# Designing a minibinder for Trichuris LAMTOR3, change by change

The chemical problem at this site is to satisfy two kinds of surface at once. The target, Ragulator complex protein LAMTOR3 from Trichuris, offers a β-strand whose backbone needs hydrogen-bond partners, next to a helical face with nonpolar side chains to cover. Here a 69-residue minibinder takes on both.

Target sequence: MSSVERLRKYVKEVAGRVEQVYEVIFTDRDGVPIFKCTVDSSVEMASLPPFLTTQAVALDQLAKIGVGNLKYVAFFYNQYQVVLIQYGVTHLTLIASAHANTSRLLDLGKDLFPLIQKFQSVAAHAANH

Starting binder: MEILNPRIWIAGEDGSEFYFRAKIEYDGDKTTLYISPASPDLERIILRHKGKSYEIEYLDSNRYRIRKI

The two are predicted to dock like this:
Amino acid sequence: MSSVERLRKYVKEVAGRVEQVYEVIFTDRDGVPIFKCTVDSSVEMASLPPFLTTQAVALDQLAKIGVGNLKYVAFFYNQYQVVLIQYGVTHLTLIASAHANTSRLLDLGKDLFPLIQKFQSVAAHAANH
Amino acid sequence: MEILNPRIWIAGEDGSEFYFRAKIEYDGDKTTLYISPASPDLERIILRHKGKSYEIEYLDSNRYRIRKI
Repeated sequence: MSSVERLRKYVKEVAGRVEQVYEVIFTDRDGVPIFKCTVDSSVEMASLPPFLTTQAVALDQLAKIGVGNLKYVAFFYNQYQVVLIQYGVTHLTLIASAHANTSRLLDLGKDLFPLIQKFQSVAAHAANH
Repeated sequence: MEILNPRIWIAGEDGSEFYFRAKIEYDGDKTTLYISPASPDLERIILRHKGKSYEIEYLDSNRYRIRKI
């Protein structure tokens, strides 16, 4: 099993502890995907890709209202919620059902934090070579 | 053009939190965010940041200015 496949299995296991999570996406601060894991493939996400770029622009505008560094932001739509959690240069984006428990989604971000540190470590080693 | 009407919850690292309605417009190139108070009771929203207080002044339903109190 490749290291990418191990990573996907781990993310699916951790995210599966929270019902109704559809996707887990790690991006840079500009919304460019680093790693994406589909937790529930039965849900069509074809209409969602514009949201990543749109959410990044919306976050930039929201910073202008004086909150300083964002900790997290949640966008609630009729059928979906998008929870974005900022960890330094890496954003964690969770796409879930509108009925999912938002507090448990935020806790999932804490459970996935070791992966954030691993991504940052890998990026640092690659930059030194 | 795509139009999205989310409700948005924000938390800052300074402990500030607020909740409002928004309209997001995407024309294929640019994204524009409009915010408005969630209710008349929130026409004046006070943010607290590092021991200072700020008021959101709404210029119209789509624009705002932050003013230190």

All structures and effects below come from computer prediction, and none has been confirmed by experiment.

At the start, the binder's second strand pairs with the target's strand through backbone hydrogen bonds from binder Arg7, Trp9 and Ala11. Side chains from its third and fourth strands cover the target helix running through Thr54, Leu62 and Ile65. Each mutant is compared with the baseline, meaning the best design so far.

## Ile10 to Val

Changing Ile10 to Val in the binder's second strand leaves predicted binding essentially unchanged. Isoleucine touches target Leu62 and Val73, while valine, a carbon shorter, reaches only Val73. Both are nonpolar, β-branched and comfortable in a strand, which may explain the tolerance. The baseline keeps Ile10.

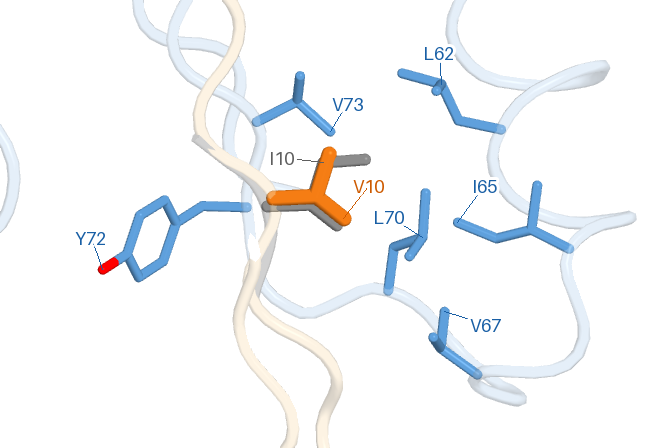
Ile10 to Val near target Leu62 and Val73, with the old side chain in gray, the new one in orange and target residues in blue. Only one of the repeated predictions is pictured each time, with dashes for its possible hydrogen bonds; some don't hold up in repeat predictions, and the text doesn't count them.

## Pro6 to Ser and Thr31 to Ala

Together, Pro6 to Ser and Thr31 to Ala are predicted to destabilize the complex severely. In the baseline, the loop proline rests against target Phe75 and Tyr77, and the fourth-strand threonine meets target Thr54 and Val57. The mutant cannot be placed reliably, so its contacts are unknown. Lost loop rigidity or reduced nonpolar surface could be responsible. Neither change is kept.

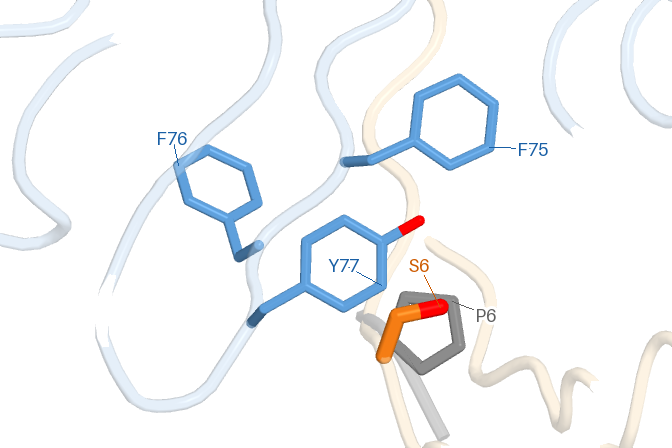
Pro6 to Ser beside target Phe75, Phe76 and Tyr77.

## Asp14 to Thr and Thr31 to Tyr

Asp14 to Thr with Thr31 to Tyr gives a large predicted loss. Asp14, in a binder loop, only grazes target Val67, whereas Thr31 lies directly against the target helix. There is no trustworthy model of this mutant bound, and both changes are dropped. Replacing Thr31 with either a smaller or a larger residue has now accompanied a loss, suggesting a close fit, but a second change clouds both cases.

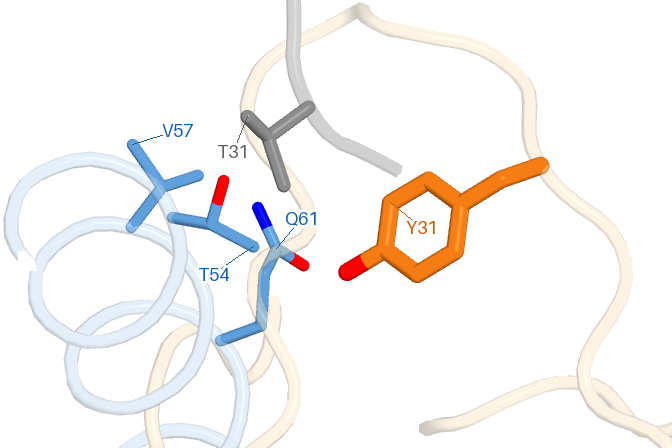
Thr31 to Tyr, laid onto the baseline pose, with target Thr54, Val57 and Gln61.

## Trp9 to Arg and Tyr26 to Arg

With Trp9 to Arg and Tyr26 to Arg, predicted binding stays about level. Arg9 loses tryptophan's hydrogen bond to target Tyr72, but lies along Tyr72 and Phe76 and preserves the backbone bond to Ala74. In the binder's third strand, Tyr26 only brushes target Thr54, while Arg26 hydrogen-bonds to Thr54 and to the backbone of Pro50, which it also leans on. Binder Ile10 picks up target Leu70.

Arginine's long stem and polar tip seem acceptable at both positions, although opposing effects could be cancelling. The baseline stands.

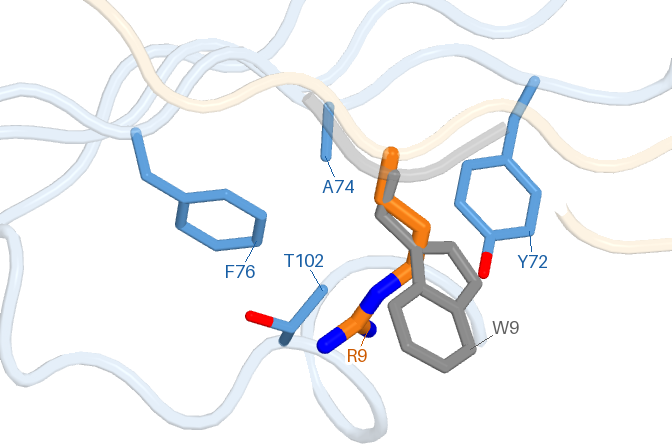
Trp9 to Arg among target Tyr72, Ala74, Phe76 and Thr102.

## Ser16 to Gln and Tyr26 to Trp

Ser16 to Gln plus Tyr26 to Trp, both in the third strand, is computed to be roughly neutral. Serine's glancing contact with target Val67 disappears, and the larger ring at position 26 settles against target Pro50. Given the arginine result too, position 26 looks permissive. Neither change is adopted.

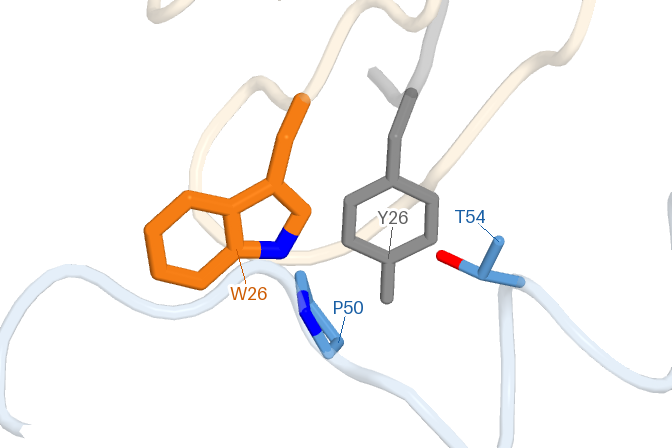
Tyr26 to Trp next to target Pro50 and Thr54.

## Ile8 to Ser and Ala11 to Thr

The combination of Ile8 to Ser and Ala11 to Thr is computed to be highly unfavorable. Both sit in the pairing strand, where Ile8 contacts target Phe75, and Ala11 touches Tyr72 and makes backbone bonds with Lys71 and Tyr72. No dependable pose emerges. A small hydroxyl side chain is plausibly a poor partner for the Phe75 ring, but threonine's share is unknown. Both are discarded.

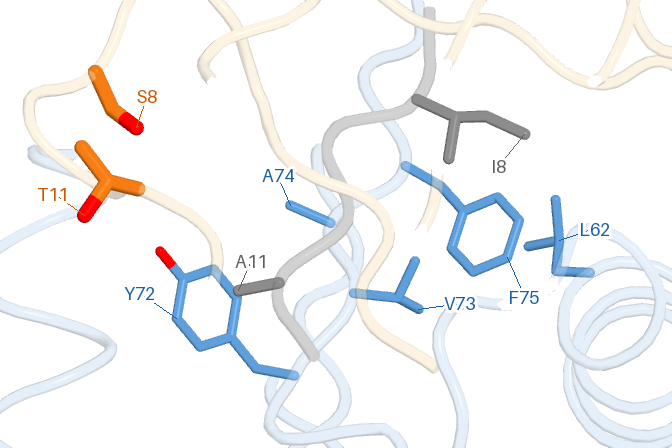
Ile8 to Ser and Ala11 to Thr, laid onto the baseline pose, with target Leu62 and Tyr72 through Phe75.

## Leu4 to Gln and Leu33 to Gln

When Leu4 and Leu33 both become Gln, predicted binding is reduced. The first-strand leucine covers target Phe51 and Tyr77, and the fourth-strand one covers Gln61 and Leu62. The mutant's placement is uncertain, but burying polar amides against largely nonpolar partners would be expected to cost something. Both leucines stay.

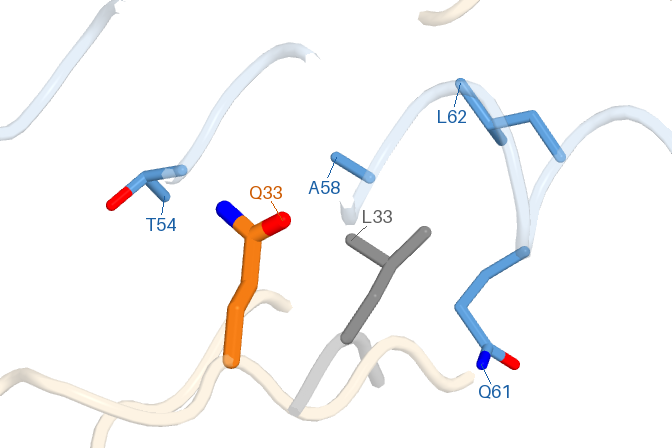
Leu33 to Gln, laid onto the baseline pose, facing target Thr54, Ala58, Gln61 and Leu62.

## Phe18 to Met

Phe18 to Met, in the third strand, is predicted to stabilize the complex. Phenylalanine touches target Ile65 and Val67, and methionine retains only Ile65, so the contacts don't explain the gain. Perhaps a flexible chain fits more easily than a rigid ring. This mutant becomes the baseline.

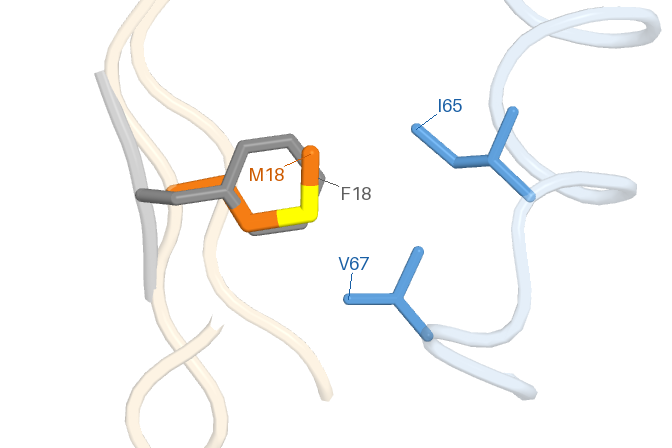
Phe18 to Met beside target Ile65 and Val67.

## Leu33 to Gly

On its own, Leu33 to Gly produces a large predicted loss. It removes the side chain covering target Gln61 and Leu62, and no convincing bound arrangement remains. Glycine is also a poor strand former, so the binder's own sheet may suffer. Along with the glutamine mutant, this suggests that position 33 needs nonpolar bulk. Leucine is retained.

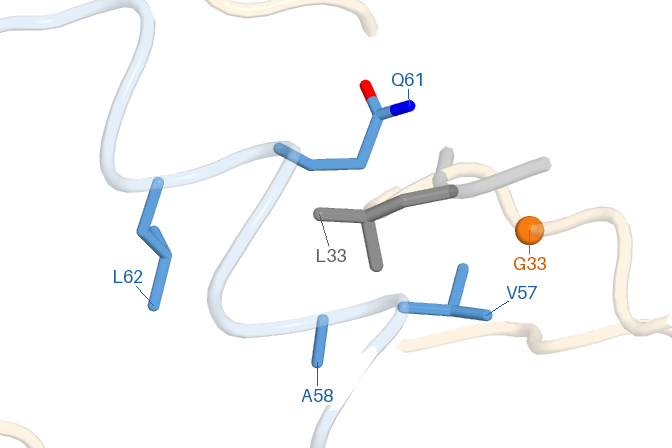
Leu33 to Gly opposite target Val57, Ala58, Gln61 and Leu62.

## His49 to Gln and Glu55 to Asn

For His49 to Gln with Glu55 to Asn, predicted binding is improved. Neither original residue holds a lasting target contact. From the binder's helix, Gln49 now hydrogen-bonds to the backbone of target Ile65 and lies against that residue, while Asn55 in the fifth strand still has no steady partner.

Elsewhere, binder Glu2, Leu4 and Tyr26 gain contact with target Thr54. Binder Ile10 lets go of target Leu62, and Met18 and Tyr64 leave target Ile65. The new amide bond is an appealing explanation, but nothing separates it from the charge removed at position 55. Both changes enter the baseline.

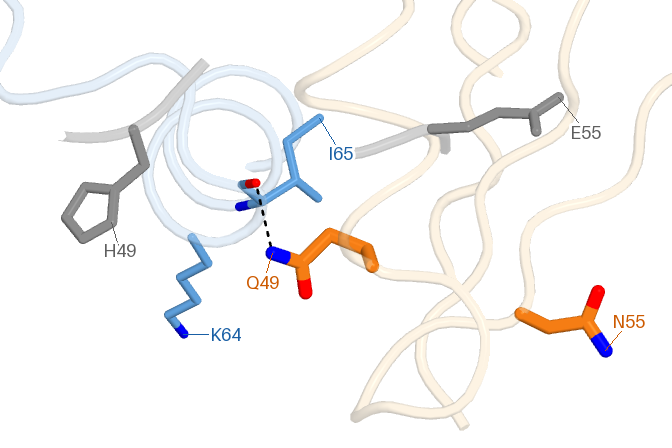
His49 to Gln and Glu55 to Asn, with the old binder laid onto the new pose near target Lys64 and Ile65.

## Ala11 to Gly and Ser36 to Glu

Ala11 to Gly paired with Ser36 to Glu is computed to be unfavorable. Gly11 keeps the backbone bonds to target Lys71 and Tyr72 but has no methyl to rest on the ring. Position 36, in the fourth strand, has no stable target contact either way.

Binder Glu17 gains a hydrogen bond to target Tyr72 and Leu4 reaches Tyr77, while binder Glu2, Tyr26 and Leu33 lose contacts along the target helix. A barer, floppier pairing strand is a possible cause. The baseline is unchanged.

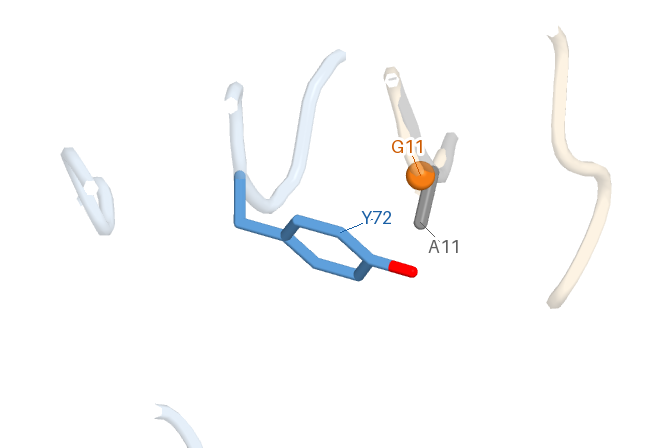
Ala11 to Gly next to target Tyr72.

## Leu4 to Tyr and Tyr19 to Phe

Leu4 to Tyr and Tyr19 to Phe together sharply reduce predicted binding. Yet Tyr4 meets target Phe51 and Thr54 just as leucine does, and third-strand Phe19 still touches target Phe76. The losses lie elsewhere: binder Glu2, Tyr26 and Thr31 part from target Thr54, Val57 and Gln61, respectively. The bulkier Tyr4 might nudge the sheet off the helix, though the missing hydroxyl at 19 could also matter. Neither is carried forward.

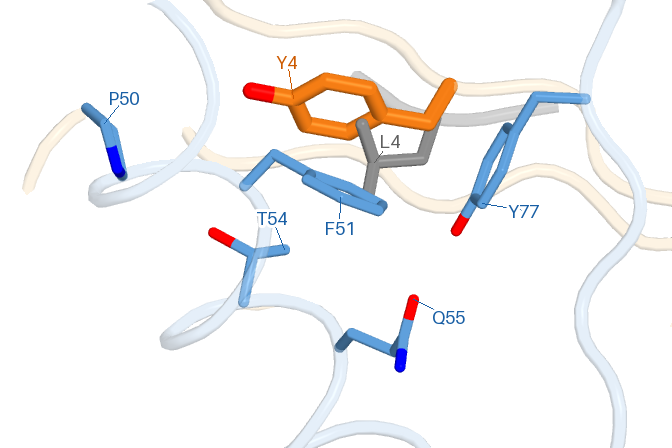
Leu4 to Tyr among target Pro50, Phe51, Thr54, Gln55 and Tyr77.

## Phe20 to Ile

Phe20 to Ile, a single third-strand change, is predicted to destabilize the complex strongly. The ring sits against target Leu62, which the shorter isoleucine hardly reaches. Binder Glu2, Tyr26 and Thr31 again lose their helix contacts, despite gains for Leu4, Trp9 and Ile10 on target Tyr77, Phe76 and Leu62. Being hydrophobic is apparently not enough here, and reach and shape probably matter. Phe20 stays.

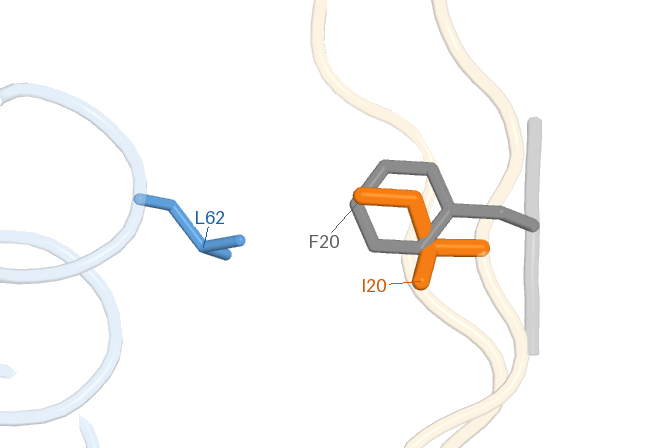
Phe20 to Ile facing target Leu62.

## Arg7 to Ile and Ile24 to Tyr

Arg7 to Ile alongside Ile24 to Tyr brings a steep predicted loss. Arg7 makes a backbone bond with target Phe76, and third-strand Ile24 fits against target Thr54 and Ala58. Isoleucine could in principle keep that backbone bond, so crowding by tyrosine is a reasonable suspicion. Without a reliable pose it remains a guess, and both changes are rejected.

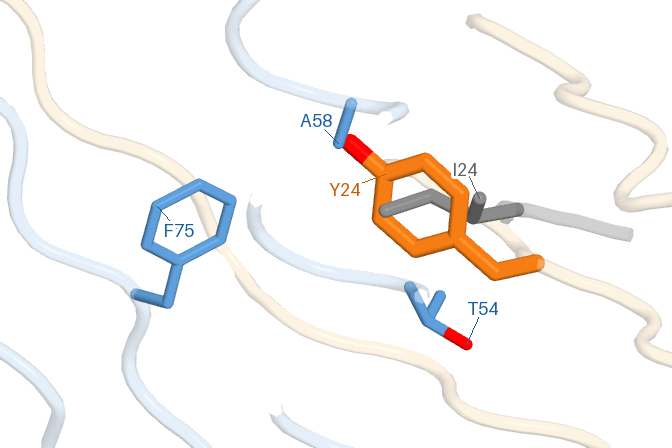
Ile24 to Tyr near target Thr54, Ala58 and Phe75.

## Glu2 to Lys and Ala11 to Phe

Glu2 to Lys combined with Ala11 to Phe yields a predicted gain. First-strand Lys2 touches target Thr54, as glutamate does. Phe11 keeps the backbone bond and side-chain contact with target Tyr72, gives up the bond to Lys71, and extends to Ala74, Thr102 and Leu106.

Nearby, binder Glu13 trades its contacts with target Asn69 for a salt bridge to Lys71 and contact with Tyr72. Binder Trp9 gains target Phe76, and Ile10 loses Val67. The ring probably covers a nonpolar patch beyond the reach of glycine, alanine or threonine, although the charge reversal at position 2 may contribute. Both changes join the baseline.

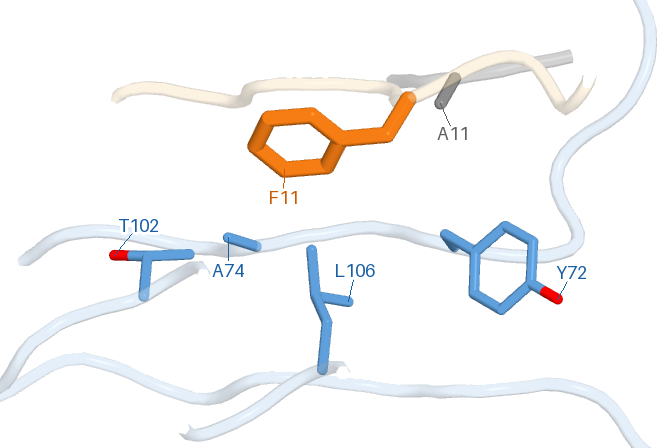
Ala11 to Phe with target Tyr72, Ala74, Thr102 and Leu106.

## Ile8 to Val and Glu13 to Tyr

Ile8 to Val with Glu13 to Tyr is computed to be strongly unfavorable. Val8 still contacts target Phe75. In the binder loop, Tyr13 lies along target Asn69, Leu70 and Lys71, but the salt bridge and Tyr72 contact are gone. Binder Thr31 regains target Val57. The missing charge pair may be the cause, though both mutants that shorten Ile8 fare poorly. The baseline holds.

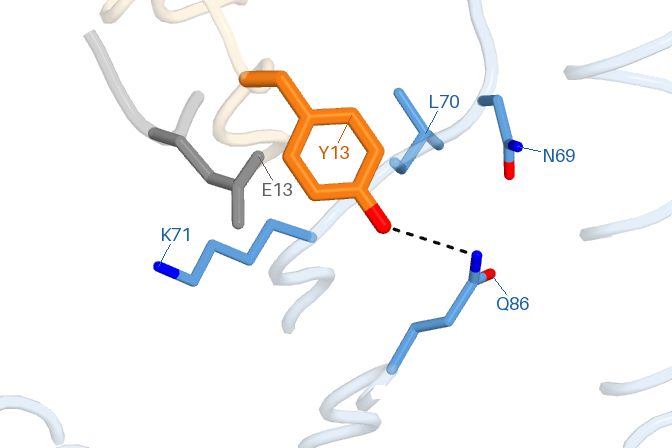
Glu13 to Tyr, with the old binder laid onto the new pose, near target Asn69, Leu70, Lys71 and Gln86.

## Ile10 to Thr and Ile66 to Pro

With Ile10 to Thr and Ile66 to Pro, predicted binding falls steeply. In the baseline, Ile10 contacts target Leu70 and Val73, while sixth-strand Ile66 touches target Ile65 and hydrogen-bonds through its backbone to Gln61. The mutant's binding mode is unresolved. Threonine resembles the tolerated valine in shape but brings a hydroxyl into a greasy spot, and proline tends to disrupt strands. Either could be costly, and neither is kept.

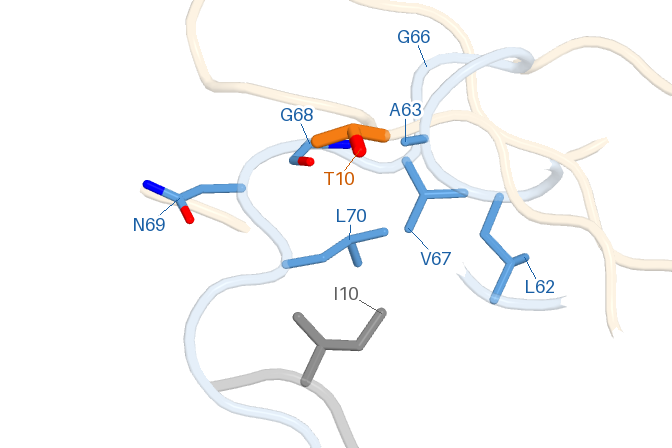
Ile10 to Thr, laid onto the baseline pose, with target Leu62, Ala63 and Gly66 through Leu70.

## What this target wants from a binder

The best design carries Glu2 to Lys, Ala11 to Phe, Phe18 to Met, His49 to Gln and Glu55 to Asn. Its predicted binding is greatly improved over the start, and its interface is modelled with confidence.

Final binder: MKILNPRIWIFGEDGSEMYFRAKIEYDGDKTTLYISPASPDLERIILRQKGKSYNIEYLDSNRYRIRKI

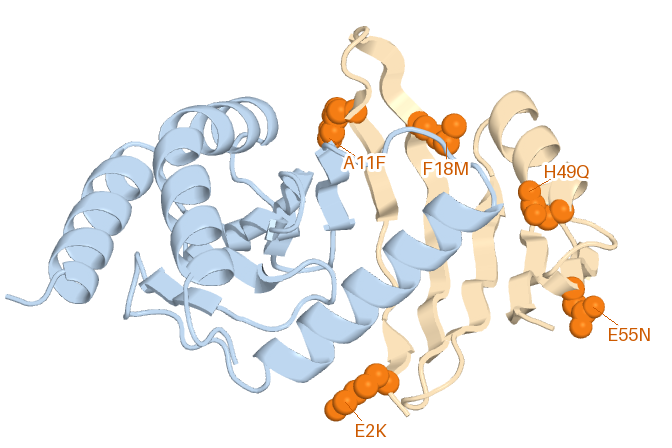
The final complex, with the target in pale blue, the binder in pale orange and side chains that differ from the start as orange spheres.

The predictions favor a binder strand that pairs with target Tyr72, Ala74 and Phe76 through positions 11, 9 and 7. Along it, they favor nonpolar side chains: isoleucine at 8 against target Phe75, isoleucine or valine at 10 against Val73, and a ring at 11 reaching Leu106. Binder Leu4 and Pro6 cover the target's aromatic residues at one end, and Glu13 pairs with target Lys71 at the other.

Over the target helix, the clearest single-change evidence supports Phe20 and Leu33, both against target Leu62. Methionine is preferred to phenylalanine at 18, though its Ile65 contact does not persist. Paired changes more tentatively support the compact Ile24 and Thr31, and an amide at 49 for the backbone of target Ile65. Positions 9 and 26 appear more forgiving.

The predictions argue against shrinking the side chains over target Leu62 and, less firmly, against polar replacements in the nonpolar contacts, bulky rings at binder positions 4, 24 and 31, loss of the charge at 13, and glycine or proline in the contacting strands.